This site on a nucleotidyltransferase poses a problem of mixed chemistry. Aliphatic and aromatic side chains from helices and strands form a greasy surface, with charged residues alongside it. A binder has to displace water from the nonpolar part without stranding those charges.

The target sequence, possibly a single domain of the enzyme: MNWVVTGSLGFALQGVPVEPHDIDIQTDKEGAYEIERLFSEFVIKKVTFSSTEKIRSHFGALMIDGIKVEIMGDIQKKVNDEWEPPVDINRYKRFVQIEGMKIPVLDLEL

The starting binder, a nanobody (VHH): DVQLQESGGGLVQAGGSLRLSCAASGSLLDFLMIGWWRQAPGKEREFVARIALGIFRTLADSVKGRFTISIDSAENTLALQMNRLKPEDTAVYYCFAGGRNDYWGQGTQVTVSS

Here is the predicted structure of the unmutated complex.
């Protein structure tokens, strides 16, 4: 499964001095729906295609142990009035090792 | 397609310990959820422990404080350390990996004698 932790937790895992509150997950479209299926008992917002003027994704949310987890499948940005291809998370994925686990995170330079 | 192979089951006296291992033919870190379920004779398969999204470790109430779930990414194995075993822990233990597709191991028998 191709996914990464991003947002404040992704920053904190990479050494940024920020207090993480929510978990942000970037994945592909299929990954977003697979997370919804596997974690169906925690869903607070079903995965659906959502678009603002500048960002669109297959978006959903979970609540696990009082922590909100937001899921973005195939996130795209609009640049110069054109939608770019989905962000290639494999290109910008790195791993942070914590307590014997490797956690995939989105590189800070994005 | 991923194959899961459990090992480490056996017979142990109450109060004893066992360590189960699950080897995978593909990377366990590629799954959304990996964990252990068990099934006693005449009962439905029940949840024991899981690691979800690489972050959330959850254990069933009946095993909290006695069991520990861990992953060895270098060996690509999922482990279940079972301490202070009780006869009620007697079951076939199954490794699970869930994501795009879901995979189950064939199971390993754990028998706890009183």
């Amino acid at each position: 499964m191709n996914w990464v932790v991003t947002g404040s937790l992704g920053f904190a895992l990479q050494g940024v001095p920020v207090e993480p509150h929510d978990i942000d997950i970037q994945t592909d479209k299929e990954g977003a729906y697979e997370i919804e299926r596997l974690f169906s008992e925690f869903v607070i917002k079903k995965v659906t295609f959502s678009s603002t003027e500048k960002i669109r994704s297959h978006f959903g949310a979970l609540m696990i142990d009082g922590i909100k987890v937001e899921i973005m499948g195939d996130i795209q940005k609009k640049v110069n009035d054109e939608w770019e291809p989905p962000v290639d998370i494999n290109r910008y994925k790195r791993f942070v090792q914590i307590e014997g686990m490797k956690i995939p995170v989105l590189d800070l330079e994005l | 397609d991923v194959q899961l192979q459990e090992s480490g089951g056996g017979l142990v006296q109450a109060g004893g310990s066992l360590r189960l291992s699950c080897a995978a033919s593909g990377s366990l870190l590629d799954f959304l959820m990996i964990g252990w379920w068990r099934q006693a004779p005449g009962k439905e398969r029940e949840f024991v422990a899981r690691i979800a999204l690489g972050i959330f470790r959850t254990l069933a109430d009946s095993v909290k404080g006695r069991f520990t779930i861990s992953i060895d990414s270098a060996e690509n194995t999922l482990a279940l350390q079972m301490n202070r075993l009780k006869p009620e822990d007697t079951a076939v233990y199954y490794c699970f990996a869930g994501g795009r597709n879901d995979y189950w191991g064939q199971g390993t028998q754990v028998t706890v004698s009183s």

Every structure and every effect on binding here comes from computation, not measurement. Numbering runs sequentially along each chain and follows no antibody scheme. Each candidate mutates the baseline, the best binder so far, and target residues are always labelled as such.

## Candidate 1: L53->F and R100->S

L53 in CDR2 rests against target I35 and F39, while R100 in CDR3 only grazes target M1, E30, E34 and R37. With phenylalanine and serine in their places, the candidate outperforms in silico and becomes the baseline. F53 keeps leucine's partners and adds target W3, I25 and L62, while S100 remains peripheral. The ring probably fills a hydrophobic pocket more completely, though neither mutation is tested alone.

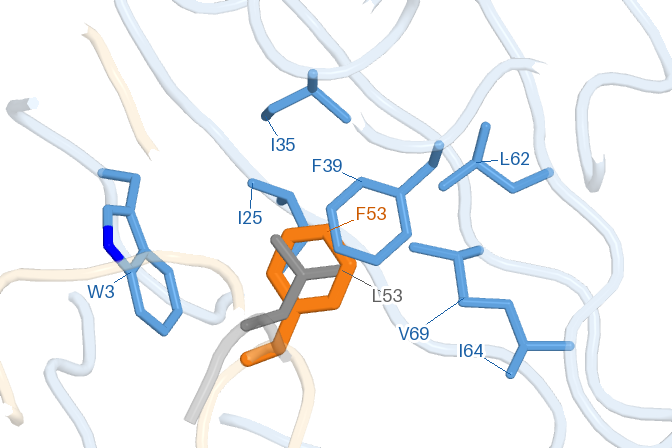
L53->F, with the old side chain in gray, the new one in orange, and target residues including W3, I25, F39 and L62 in blue. Each close-up shows one of several predicted models, with close polar atoms joined by dashes; some don't hold up in repeat predictions, and the text doesn't count them.

## Candidate 2: R50->K

R50 in CDR2 forms a salt bridge with target E41 and lies against target F42. Lysine here gives a predicted loss, so arginine stays. Both interactions survive, leaving the result unexplained by the contacts. Arginine's flat guanidinium may simply suit a carboxylate and an aromatic ring better.

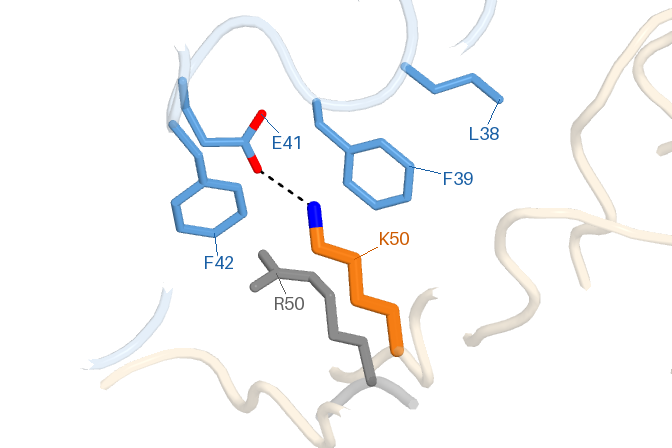
R50->K beside target E41 and F42.

## Candidate 3: M33->Y and F53->M

M33 in CDR1 touches target L38 and F39, and F53 occupies the neighbouring pocket. Changing them to tyrosine and methionine is expected to give a much weaker binder, and both mutations are dropped. No reliable binding geometry emerges. Crowding at 33, loss of the ring at 53, or both could be responsible.

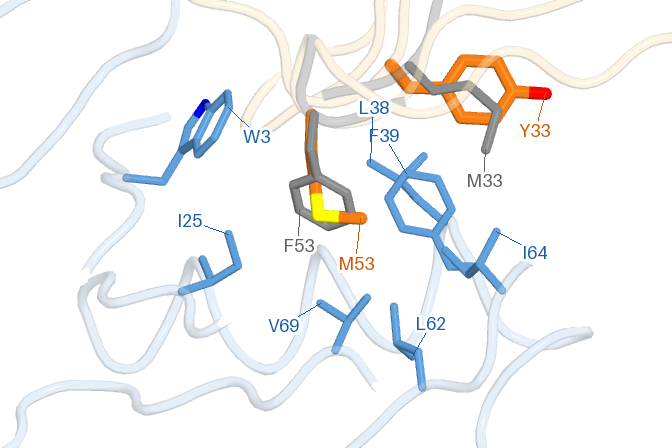
M33->Y and F53->M among target W3, I25, L38, F39 and L62.

## Candidate 4: F53->Y

This mutation adds a hydroxyl to the ring that sits among target W3, I25, I35, F39 and L62. The predicted loss is large, and F53 is retained. The binder cannot be placed with confidence. Plausibly, the pocket offers the hydroxyl neither room nor a hydrogen-bond partner.

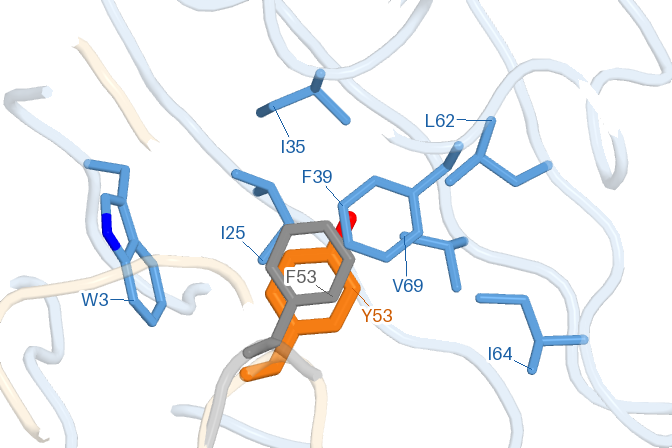
F53->Y among target W3, I25, I35, F39 and L62.

## Candidate 5: L29->D

L29 in CDR1 leans on target M101 and K102. Aspartate brings a predicted gain and joins the baseline. D29 stays against target K102 and hydrogen-bonds to its backbone, while framework S73 gains a main-chain hydrogen bond with target G100. This strand edge seems to reward a short polar partner, and the lysine's positive charge may also help.

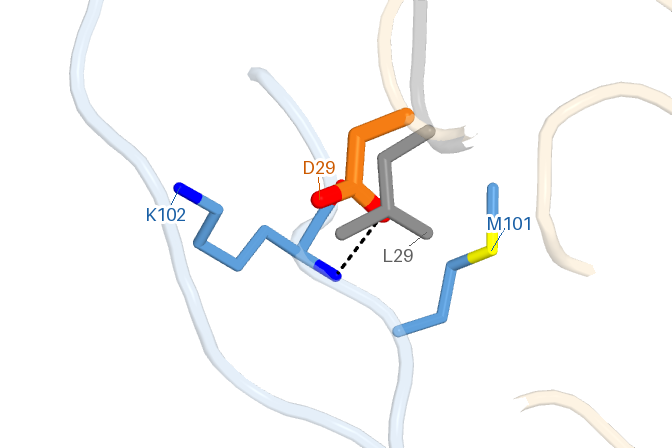
L29->D next to target M101 and K102.

## Candidate 6: R57->T

R57 in CDR2 holds target E99 through a salt bridge and a hydrogen bond to its backbone. The threonine variant underperforms in silico and is set aside. T57 loses those interactions and merely brushes target D65, suggesting that arginine's reach and charge matter here.

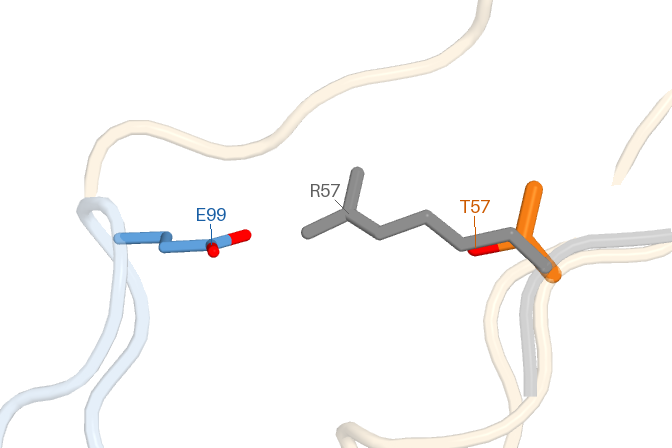
R57->T with target E99.

## Candidate 7: I55->E

I55 in CDR2 makes a nonpolar contact with target I23. With glutamate there, the candidate is expected to be a far weaker binder, so I55 remains. The modelled complex is too uncertain to read contacts from. A likely cost is stripping water from a carboxylate against a hydrophobic surface.

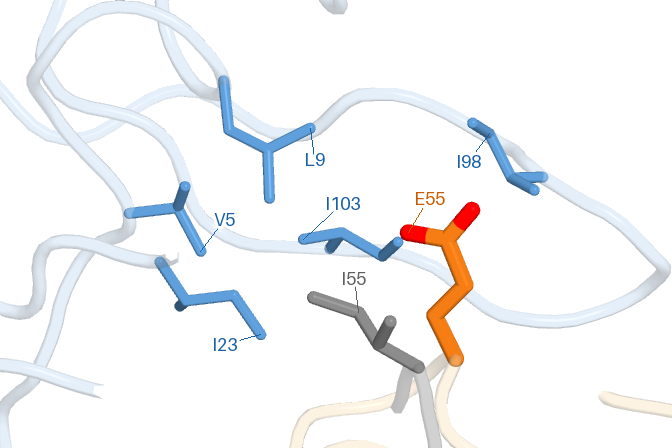
I55->E near target V5, L9, I23 and I103.

## Candidate 8: G98->L

G98 in CDR3 lies just within reach of target L38. Giving it a leucine side chain causes a large predicted loss, and glycine is kept. L98 does contact target L38, but binder L32 loses target L38 and F39, and binder G99 loses its backbone hydrogen bond to target R37. The added bulk appears to push its neighbours out of position.

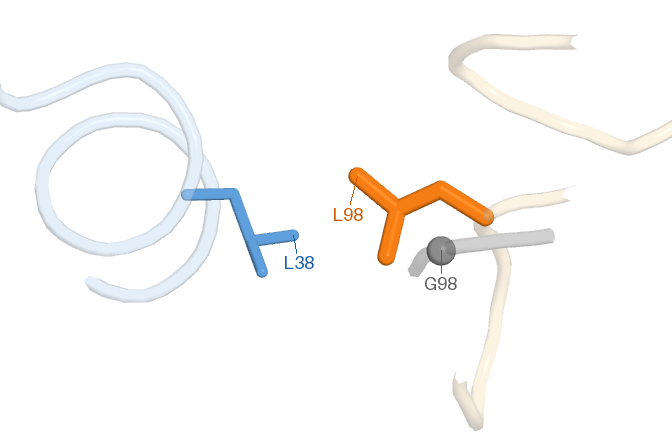
G98->L beside target L38.

## Candidate 9: L32->M

L32 in CDR1 nestles among target M1, W3, I35, L38 and F39. Methionine performs about equally in silico, and the baseline keeps leucine. M32 retains all these partners except target F39, so a flexible side chain of similar size seems to do much the same job.

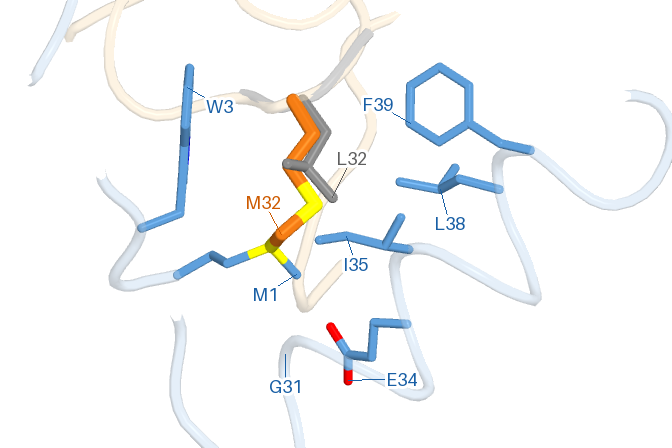
L32->M among target M1, W3, I35, L38 and F39.

## Candidate 10: F53->W

Tryptophan enlarges the ring surrounded by target W3, I25, I35, F39 and L62. The candidate underperforms heavily in silico and is discarded. Yet W53 keeps those partners and adds target V69, so the contacts do not account for the loss. The indole may be too large to fit without strain.

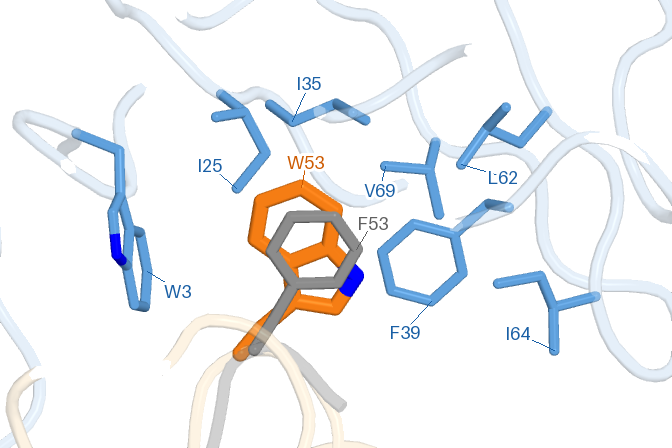
F53->W among target W3, I25, F39, L62 and V69.

## Candidate 11: L32->F

An aromatic ring replaces the leucine that meets target M1, W3, I35, L38 and F39. Predicted binding is essentially unchanged, and L32 stays. F32 trades target M1 for target G31, while binder D30 picks up the contact with that methionine. The position appears to accept several hydrophobic shapes.

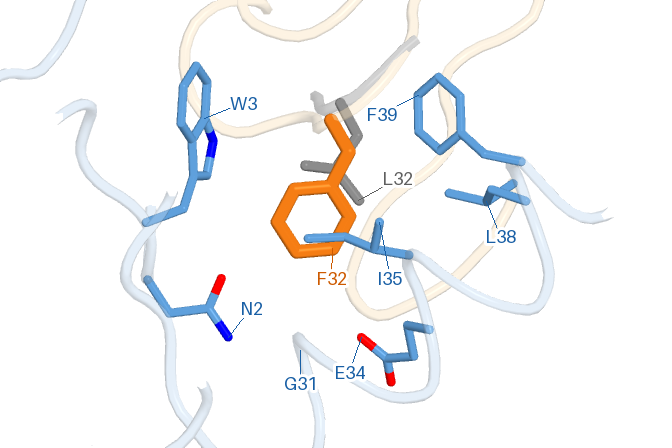
L32->F among target W3, G31, I35, L38 and F39.

## Candidate 12: G99->F

G99 in CDR3 hydrogen-bonds through its backbone to target R37. The phenylalanine variant is expected to be a weaker binder and is not carried forward. F99 lies against target M1, N2 and W3, but the hydrogen bond disappears and binder L32 loses target M1. The new packing probably fails to repay what it displaces.

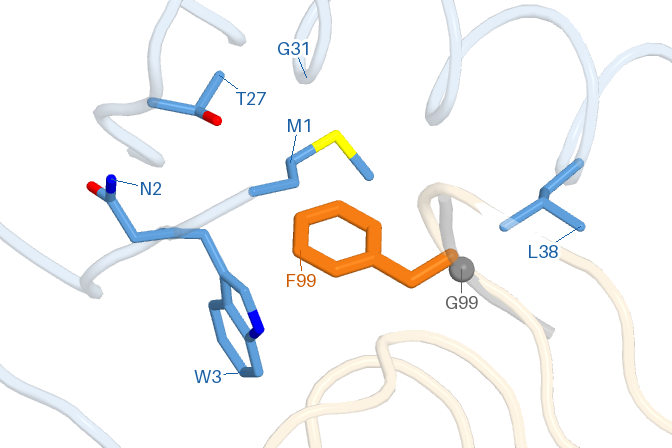
G99->F near target M1, N2 and W3.

## Candidate 13: G98->V

Valine puts a compact, branched side chain where glycine skims target L38. A large predicted loss follows, leaving the baseline as it is. V98 meets target L38, but binder L32, R50 and I55 lose target L38, F42 and I23, respectively. Binder D30 finds target K93 and F95. Such scattered changes suggest that bulk here shifts the whole binder.

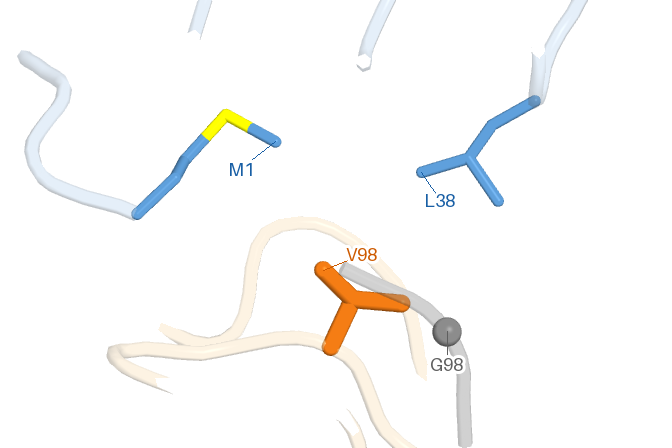
G98->V with target M1 and L38.

## Candidate 14: I55->Y

Tyrosine replaces the CDR2 isoleucine that touches target I23. The candidate is level with the baseline in silico and is not adopted. Y55 keeps target I23 and extends to target L9 and I103. There seems to be room for a larger, mostly nonpolar group, but no net reward for it.

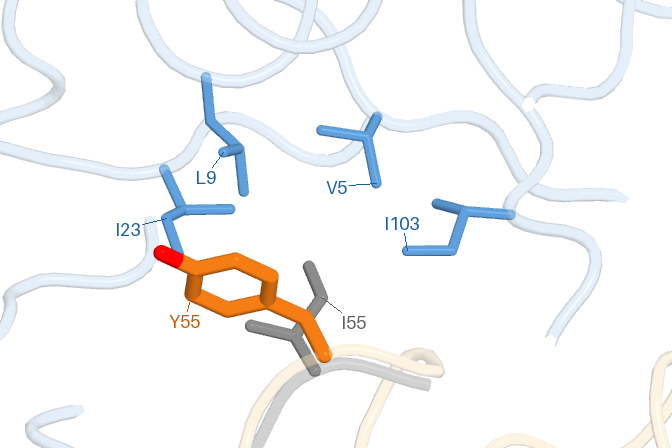
I55->Y near target V5, L9, I23 and I103.

## Candidate 15: T58->Q

T58 in CDR2 makes only glancing contact with target D65. With glutamine, the candidate is expected to be a stronger binder and becomes the baseline. Q58 hydrogen-bonds to target D65 and rests against target F42, while binder I34 and I71 gain contacts with target M101 and G100, respectively. The longer side chain likely carries its amide across a gap that threonine cannot span.

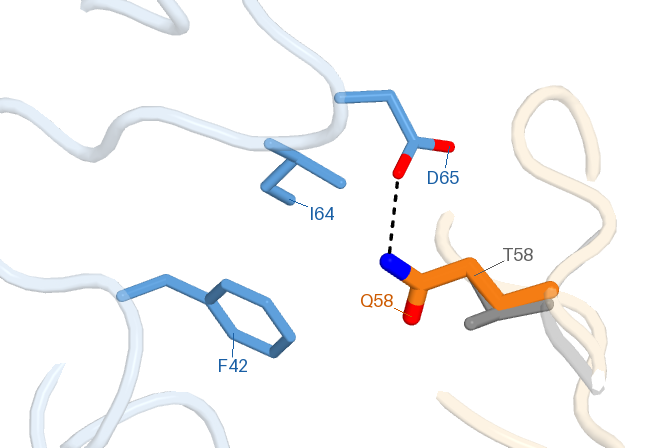
T58->Q beside target F42, I64 and D65.

## Candidate 16: G98->Y

Tyrosine introduces an aromatic ring where glycine scarcely meets target L38. It underperforms by a wide margin in silico, and G98 is retained. Y98 contacts target L38, but binder R50 loses target E41 and F42, and binder L32 loses target W3. As with leucine and valine, a local contact seems to come at the expense of the wider fit.

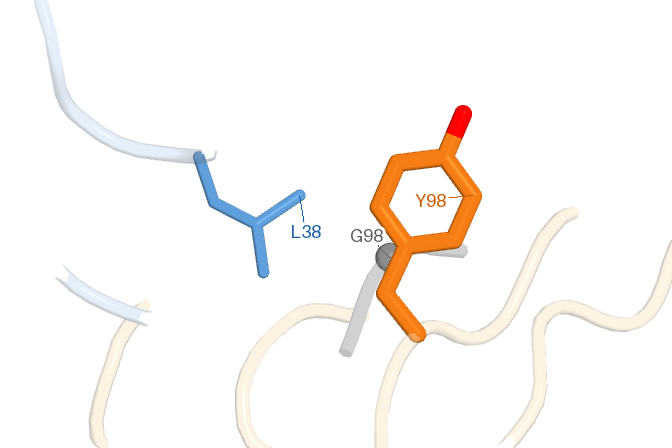
G98->Y beside target L38.

## Candidate 17: F96->K

F96 in CDR3 sits against target L38. Lysine produces a large predicted loss, so phenylalanine stays. K96 finds no stable partner, and binder M33 also loses target L38. Binder D29 gains a salt bridge with target K102, but this apparently cannot offset the lost nonpolar cover on the helix.

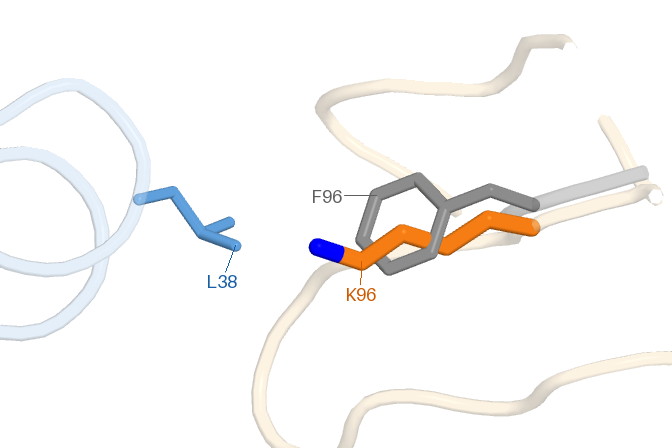
F96->K beside target L38.

## The resulting design

The best design is candidate 15, which carries L29->D, L53->F, T58->Q and R100->S. It is expected to be a much stronger binder than the start, and its interface is modelled with confidence. In this complex, binder S100 also hydrogen-bonds to target E34.

Its sequence: DVQLQESGGGLVQAGGSLRLSCAASGSLDDFLMIGWWRQAPGKEREFVARIAFGIFRQLADSVKGRFTISIDSAENTLALQMNRLKPEDTAVYYCFAGGSNDYWGQGTQVTVSS

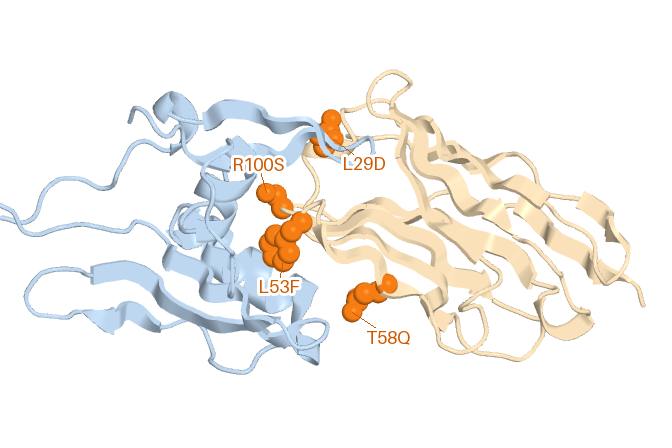
The whole final complex, with the target in pale blue, the binder in pale orange, and side chains that differ from the start as orange spheres.

## What this target wants

The predictions favor a closely fitted hydrophobic core. Phenylalanine at binder position 53 suits the pocket around target W3, I25, F39 and L62, with binder F56 covering adjacent strand residues. Binder L32, M33 and F96 cover the helix at target L38. Position 32 accepts leucine, methionine or phenylalanine, and position 55 isoleucine or tyrosine.

Around that core, they favor polar side chains of suitable reach: aspartate at 29 for the backbone of target K102, arginines at 50 and 57 for target E41 and E99, and glutamine at 58 for target D65. Glycine is preferred at binder positions 98 and 99, where CDR3 runs close to the helix.

They disfavor tyrosine or tryptophan at 53, charges such as glutamate at 55 or lysine at 96, shorter replacements for those arginines, and bulk on either glycine. Extra contacts alone do not bring a predicted gain, particularly when they displace existing ones.